Side-chain replacements in a nanobody against an OmpA-like domain

The target was an OmpA-like domain-containing protein from a Hydrogenophaga species.

Target sequence: MDVPGTSAFDKGRSAVTPGLARQLNDLGKRLESRPTFRVHIVGNGDEGRSDAANRLLAQDRAMSVRDYLLARGADITRLTTEGKAGSRVLELRVEK

Starting nanobody, numbered sequentially along the chain: EVQLVESGGGLVQAGGSLRLSCVASGITFNMDVMAWYRQPPGNERDWVATIFRENTRYADSVKGRFTVSRDNAKNTLYLQMNSLEPEDTATYYCWDPLRDIWGQGTLVTVSS

The predicted pose of the binder on its target:
């Protein structure tokens, strides 16, 4: 599932916004009945001065989402993260 | 019903310190997922700090000066604010992302 950049994060930031929190809460509720499902989190970032800066922001955004889901009670062994430089969309890839 | 109540705001001179509290009532649940926002006069709410269990994040403008913490035994979230600047003047709100509820805010005024 994709979260548009306008509702995912504030410019240059990795903090979970109220809009993103609502979407992550909905996802978390759906995953509670599916304990074997995995989530791969692909962070977005195209706001930096370089590909390296974009990748760092994107990775931090992915980790911020992971930290939120873990704090909600998700299983750490079922969450993975990646930062994708140049992406404008936060991706949450749910896999069986 | 869960309510969040901030306290500890007031008038302080630049360079001073304040400690804000946010008390959750009506729950037995922990404060593991919380955030602080602030609203300067005439402006929109702006993110300050986030605490997700042991992971904390801060806005660049407050890094090194503000510290978020919690005491789950007291259902209380804290914001320690040091080296206060006039630009820190705002109403400070705590936010529970899981329940999507906000406190009513506490006013901090930093005079030069």
């Amino acid at each position: 599932m994709d979260v548009p950049g306008t509702s995912a994060f504030d410019k240059g930031r990795s903090a979970v916004t109220p809009g993103l929190a609502r979407q992550l809460n909905d996802l978390g509720k759906r995953l509670e009945s599916r304990p074997t499902f995995r989530v791969h989190i692909v962070g977005n970032g195209d706001e930096g001065r370089s590909d390296a800066a974009n990748r760092l922001l994107a990775q931090d955004r992915a980790m911020s989402v992971r930290d939120y889901l873990l704090a909600r009670g998700a299983d750490i062994t079922r969450l993975t993260t990646e930062g994708k430089a140049g992406s404008r969309v936060l991706e949450l890839r749910v896999e069986k | 019903e869960v309510q969040l109540v901030e306290s500890g705001g007031g008038l302080v001179q630049a360079g001073g310190s304040l400690r804000l509290s946010c008390v959750a009532s009506g729950i037995t649940f922990n404060m593991d997922v919380m955030a602080w926002y602030r609203q300067p006069p005439g402006n929109e709410r702006d993110w300050v700090a986030t605490i997700f269990r042991e992971n904390t994040r801060y806005a660049d403008s407050v890094k090194g000066r503000f510290t978020v913490s919690r005491d789950n035994a007291k259902n209380t979230l804290y914001l320690q604010m040091n080296s206060l600047e006039p630009e820190d003047t705002a109403t400070y709100y705590c936010w529970d992302p899981l329940r999507d509820i906000w406190g009513q805010g506490t006013l901090v005024t930093v005079s030069s």

All structures and binding outcomes described here were computed, and none was measured.

The starting nanobody served as the template, the best design so far. The first replacement was P97->Q in CDR3, where the proline rested against target Y68 and hydrogen bonded through its backbone to target N25. The variant was predicted to bind far worse and had no dependable pose. Proline's rigid ring may have held the loop in shape for both contacts.

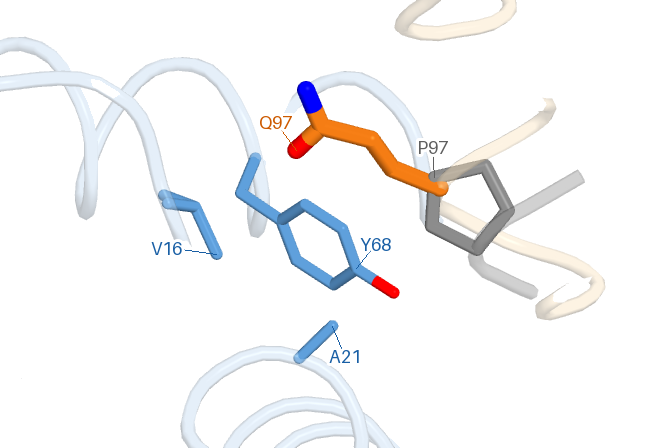
P97->Q near target V16, A21 and Y68, with the old side chain gray, the new one orange and target residues blue. These views use one predicted model apiece and draw its polar contacts as dashes; the discussion ignores those that don't recur across predictions.

D100->L changed a CDR3 aspartate that formed a salt bridge with target R22. Predicted binding was much worse, and the nanobody could not be placed reliably. Leucine offered the arginine no countercharge, which probably mattered in this template.

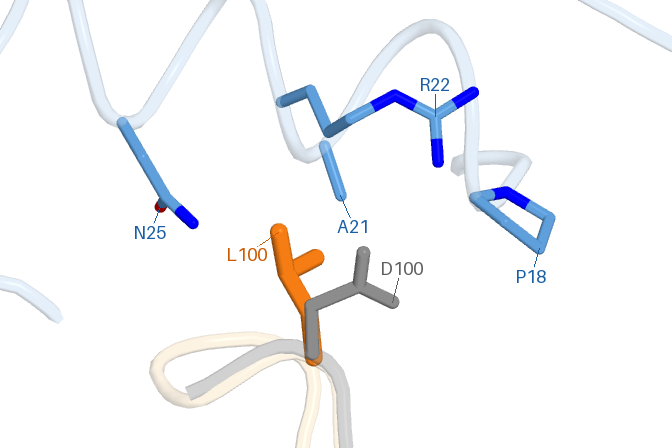
D100->L near target P18, A21, R22 and N25.

L98->F enlarged a CDR3 residue that lay against target Y68 and R72, with a backbone hydrogen bond to target N25. This variant was predicted to bind worse. The ring kept Y68 and R72 and reached target A71, but the N25 bond disappeared and nanobody V33 lost touch with A71. The extra bulk seemed to come at the expense of existing contacts.

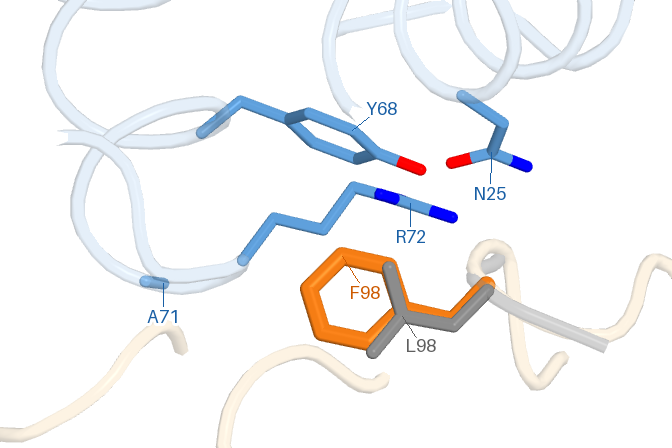
L98->F near target N25, Y68, A71 and R72.

W95->I replaced the CDR3 tryptophan covering target T17, P18 and A21. The prediction was for far worse binding, with no trustworthy arrangement of the complex. Isoleucine, although hydrophobic, was probably too small to span the patch beneath the flat indole.

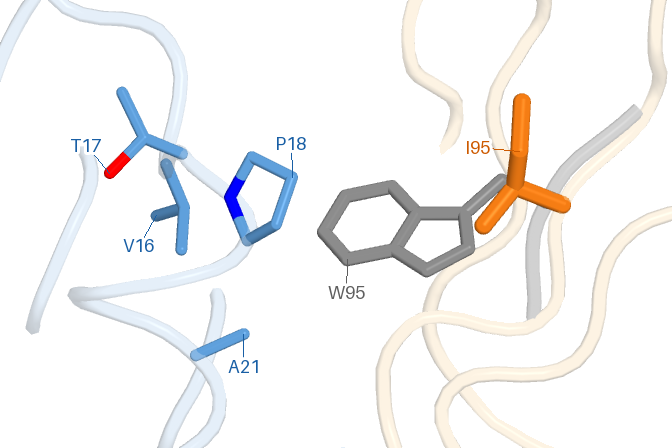
W95->I, overlaid on the template's pose, near target V16, T17, P18 and A21.

In CDR2, R57->L exchanged an arginine that formed salt bridges with target D60 and D67 and lay against target S64. The variant was predicted to bind much worse, and its position was uncertain. A side chain unable to hydrogen bond likely suited this polar patch poorly.

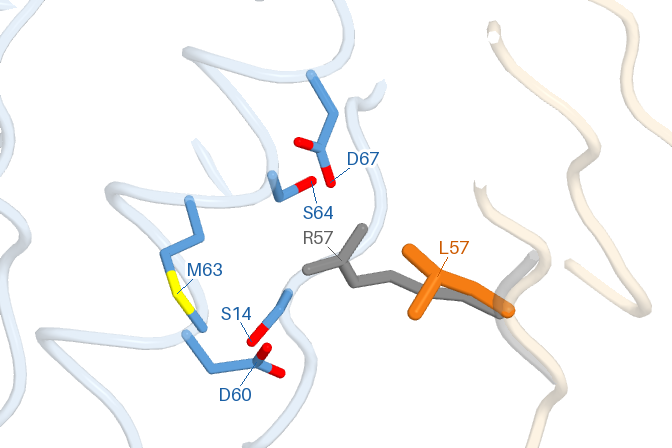
R57->L, overlaid on the template's pose, near target D60, S64 and D67.

R53->Q altered a CDR2 arginine that leaned on target A71. Binding was predicted to be far worse, and no convincing pose emerged. That modest contact did not readily explain so large an effect.

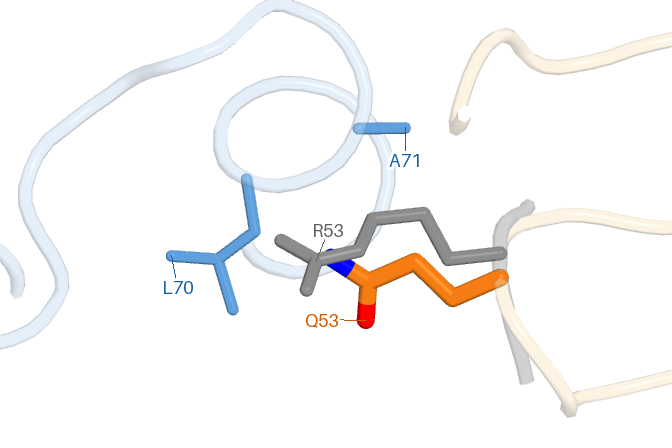
R53->Q near target L70 and A71.

One variant combined V33->M in CDR1, where valine touched target Y68 and A71, with R57->Y at the arginine paired with target D60 and D67. It was predicted to bind far worse and lacked a settled pose. Crowding by the methionine or a poor fit of the tyrosine could have been responsible.

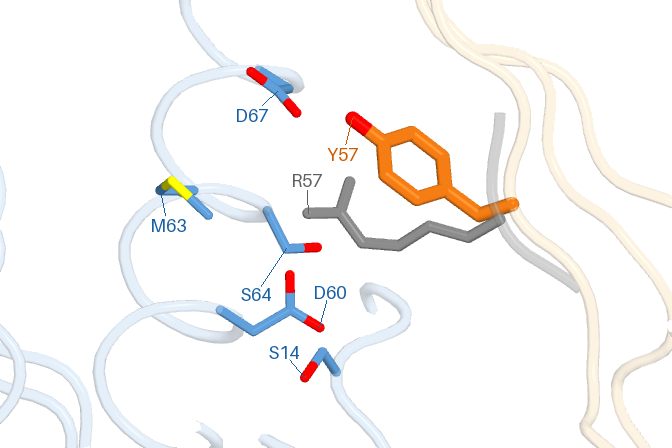
R57->Y, overlaid on the template's pose, near target D60, S64 and D67.

F52->D replaced the CDR2 ring that sat against target V16, D67 and Y68. Much worse binding was predicted, without a reliable placement. The carboxylate would have faced both nonpolar surface and the like charge of D67, a plausible source of the loss.

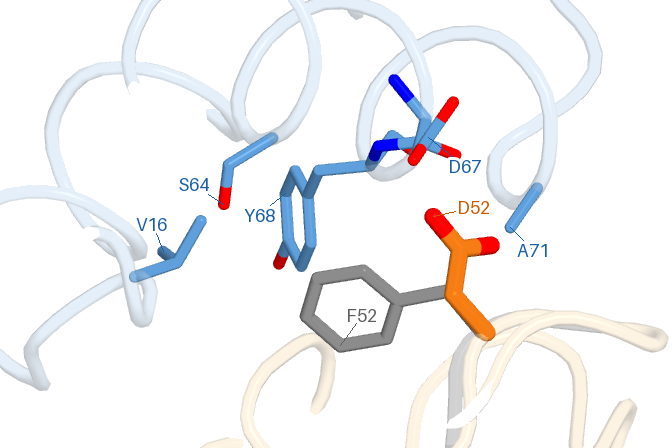
F52->D, overlaid on the template's pose, near target V16, D67 and Y68.

V33->L and F52->Y together enlarged the nanobody residues touching target Y68, along with A71 for the valine and V16 and D67 for the phenylalanine. The pair was predicted to bind far worse, leaving the pose unresolved. Space around Y68 may have been limited, though neither replacement was tested alone.

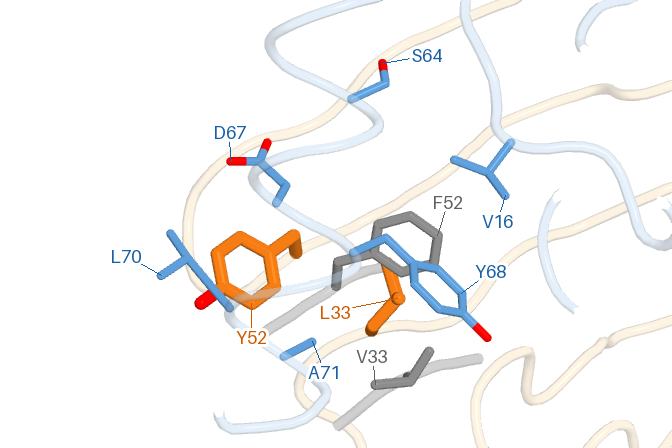
F52->Y and V33->L near target V16, D67, Y68 and A71.

N55->M, at a CDR2 asparagine touching target D67, was combined with L98->Q, at the leucine against target Y68 and R72. Predicted binding fell sharply, and no dependable complex formed. Either the loss of an amide beside D67 or the arrival of one beside Y68 might have been costly.

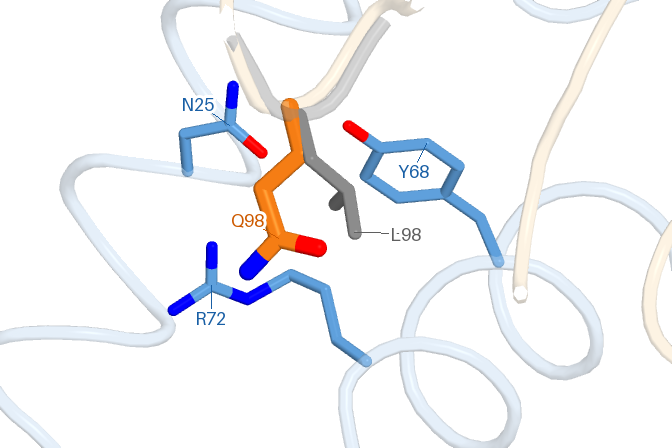
L98->Q, overlaid on the template's pose, near target N25, Y68 and R72.

R57->Y was next paired with L98->F, changing the nanobody's contacts with target D60, S64 and D67 and with target N25, Y68 and R72. This variant was predicted to bind far worse, with no credible pose. The drop exceeded that for L98->F alone, suggesting that tyrosine added a penalty.

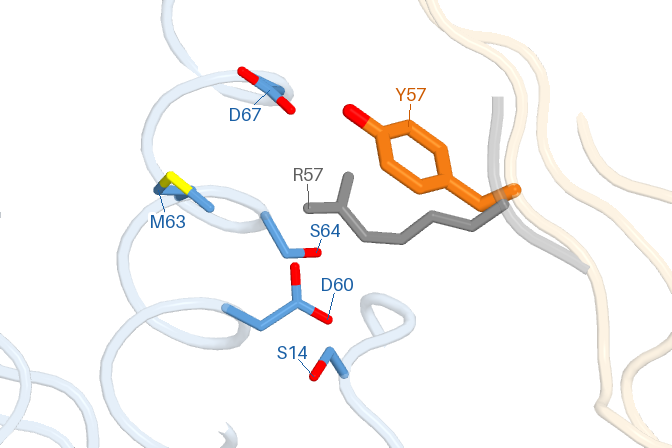
R57->Y, overlaid on the template's pose, near target D60, S64 and D67.

R57->A with L98->F changed the same two sites, this time trimming the salt-bridging arginine to a methyl group. The prediction was again for much worse binding and an uncertain placement. Alanine presumably left the polar patch around target S64 without a partner.

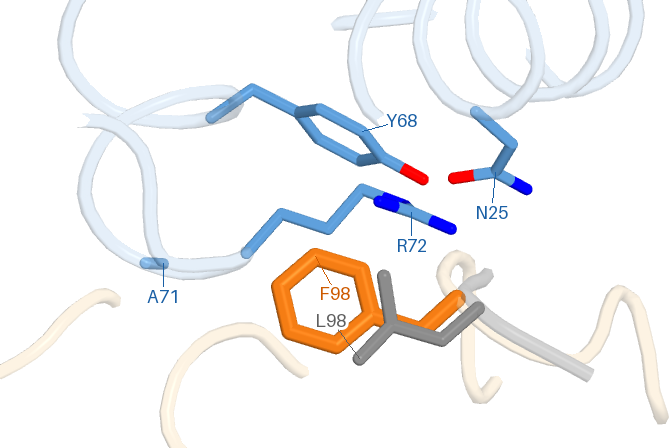
L98->F near target N25, Y68, A71 and R72.

F52->V and R57->Q shortened both the ring against target V16, D67 and Y68 and the arginine bridging to target D60 and D67. The variant was predicted to bind better and became the template. V52 touched only D67, while Q57 lay against target A15 and hydrogen bonded to target S64. Nanobody N55 gained a hydrogen bond to D67, and V33 lost its contact with A71. The smaller residues may have let CDR2 settle into hydrogen bonds in place of salt bridges, but their contributions could not be separated.

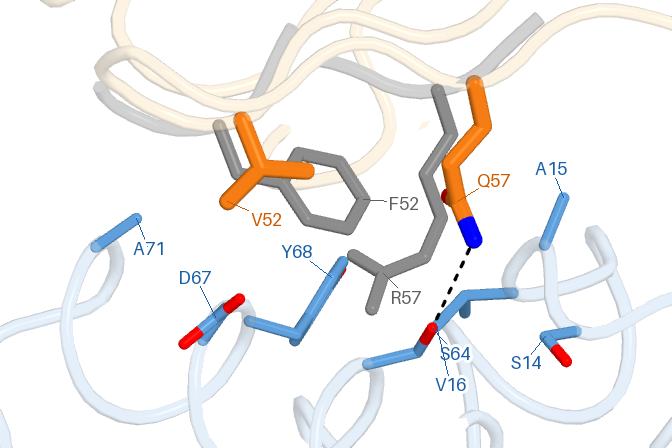
R57->Q and F52->V near target A15, V16, S64, D67 and Y68.

L98->F was then made in this template, where the leucine touched target Y68 and R72 but had no hydrogen bond to target N25. Binding was predicted to be better, and the replacement was carried forward. F98 kept those contacts, added target A71 and made the backbone bond to N25. Nanobody W102 gained contact with target P18, while P97 lost a backbone bond to Y68. The reversal from the earlier result suggested that the altered CDR2 had made room for the ring, since V33 had already left A71.

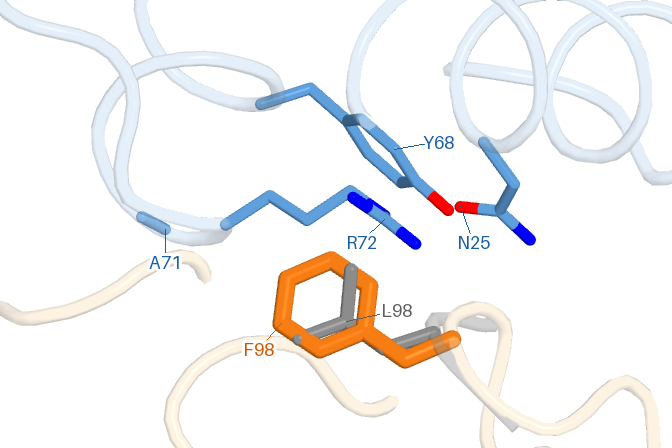
L98->F near target N25, Y68, A71 and R72.

T50->W, at a CDR2 threonine that only grazed target A15, was combined with F98->E, at the ring against target Y68, A71 and R72. The variant was predicted to bind far worse and could not be positioned with confidence. The tryptophan may have been too bulky, or glutamate a poor substitute for the ring despite the positive R72 nearby.

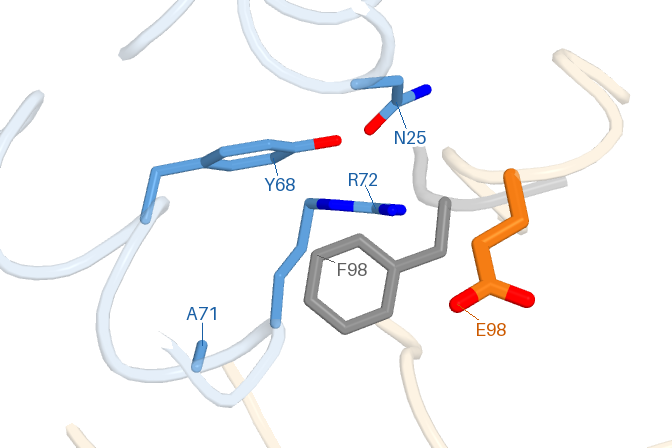
F98->E near target N25, Y68, A71 and R72.

R53->I replaced an arginine that now hydrogen bonded to the backbone of target L70 as well as touching target A71. Predicted binding was about the same, and the template was retained. Isoleucine kept only the A71 contact, so nonpolar packing appeared sufficient here. That might also account for the result with glutamine, although it came from a different template.

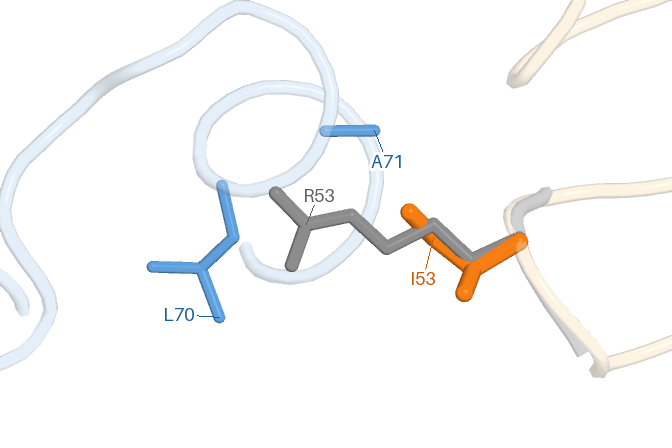
R53->I near target L70 and A71.

Q57->R and P97->L changed the glutamine contacting target A15 and S64 and the proline contacting target N25 and Y68. Together they were predicted to bind far worse. R57 formed a salt bridge with target D60, hydrogen bonded to target S14 and touched S64. L97 lay against target V16 and Y68, with backbone bonds to N25 and Y68, while nanobody framework residue Y37 lost contact with target P18. The contacts did not explain the size of the drop, and neither replacement could be singled out.

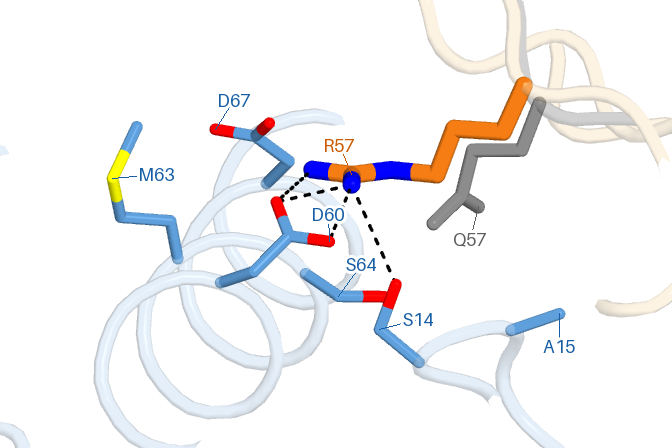
Q57->R near target S14, A15, D60, S64 and D67.

The best design carried F52->V, R57->Q and L98->F. It was predicted to bind far better than the starting nanobody, with a confidently modelled interface.

Final sequence: EVQLVESGGGLVQAGGSLRLSCVASGITFNMDVMAWYRQPPGNERDWVATIVRENTQYADSVKGRFTVSRDNAKNTLYLQMNSLEPEDTATYYCWDPFRDIWGQGTLVTVSS

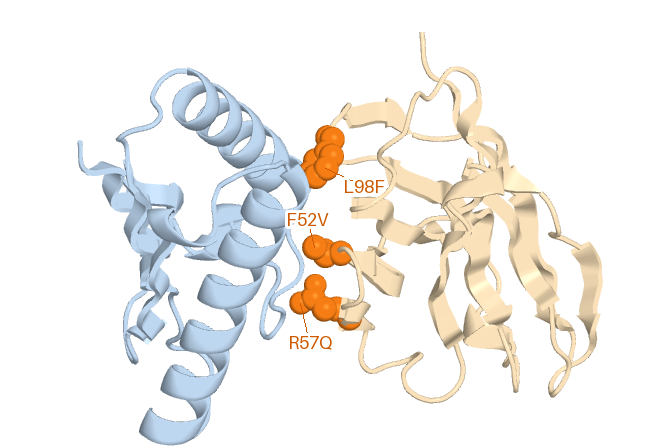
The final complex, with the target pale blue, the nanobody pale orange and side chains that differ from the start as orange spheres.

The predictions favored a binder that covered the target's helical surface with rings: W95 over target T17, P18 and A21, and P97 and F98 against target Y68, both with backbone hydrogen bonds to target N25. Phenylalanine at 98 was favored only alongside V52 and Q57. Nanobody V33 also touched Y68, Y37 and W102 met P18, and framework D46 and W47 engaged target R13 with a salt bridge and aromatic packing.

In CDR2, the favored combination was a small nonpolar V52 with the amides N55 and Q57, which hydrogen bonded to target D67 and S64. Position 53 accepted arginine or isoleucine against target A71. Aspartate at 100 mattered in the starting template, although its salt bridge was not among the final contacts.

The predictions argued against isoleucine at 95, glutamine at 53 or 97, aspartate at 52 and leucine at 57 or 100. Larger residues at 33 or 50, tyrosine or alanine at 57, leucine at 97 and polar residues at 98 were suspect as well, but appeared only in combinations.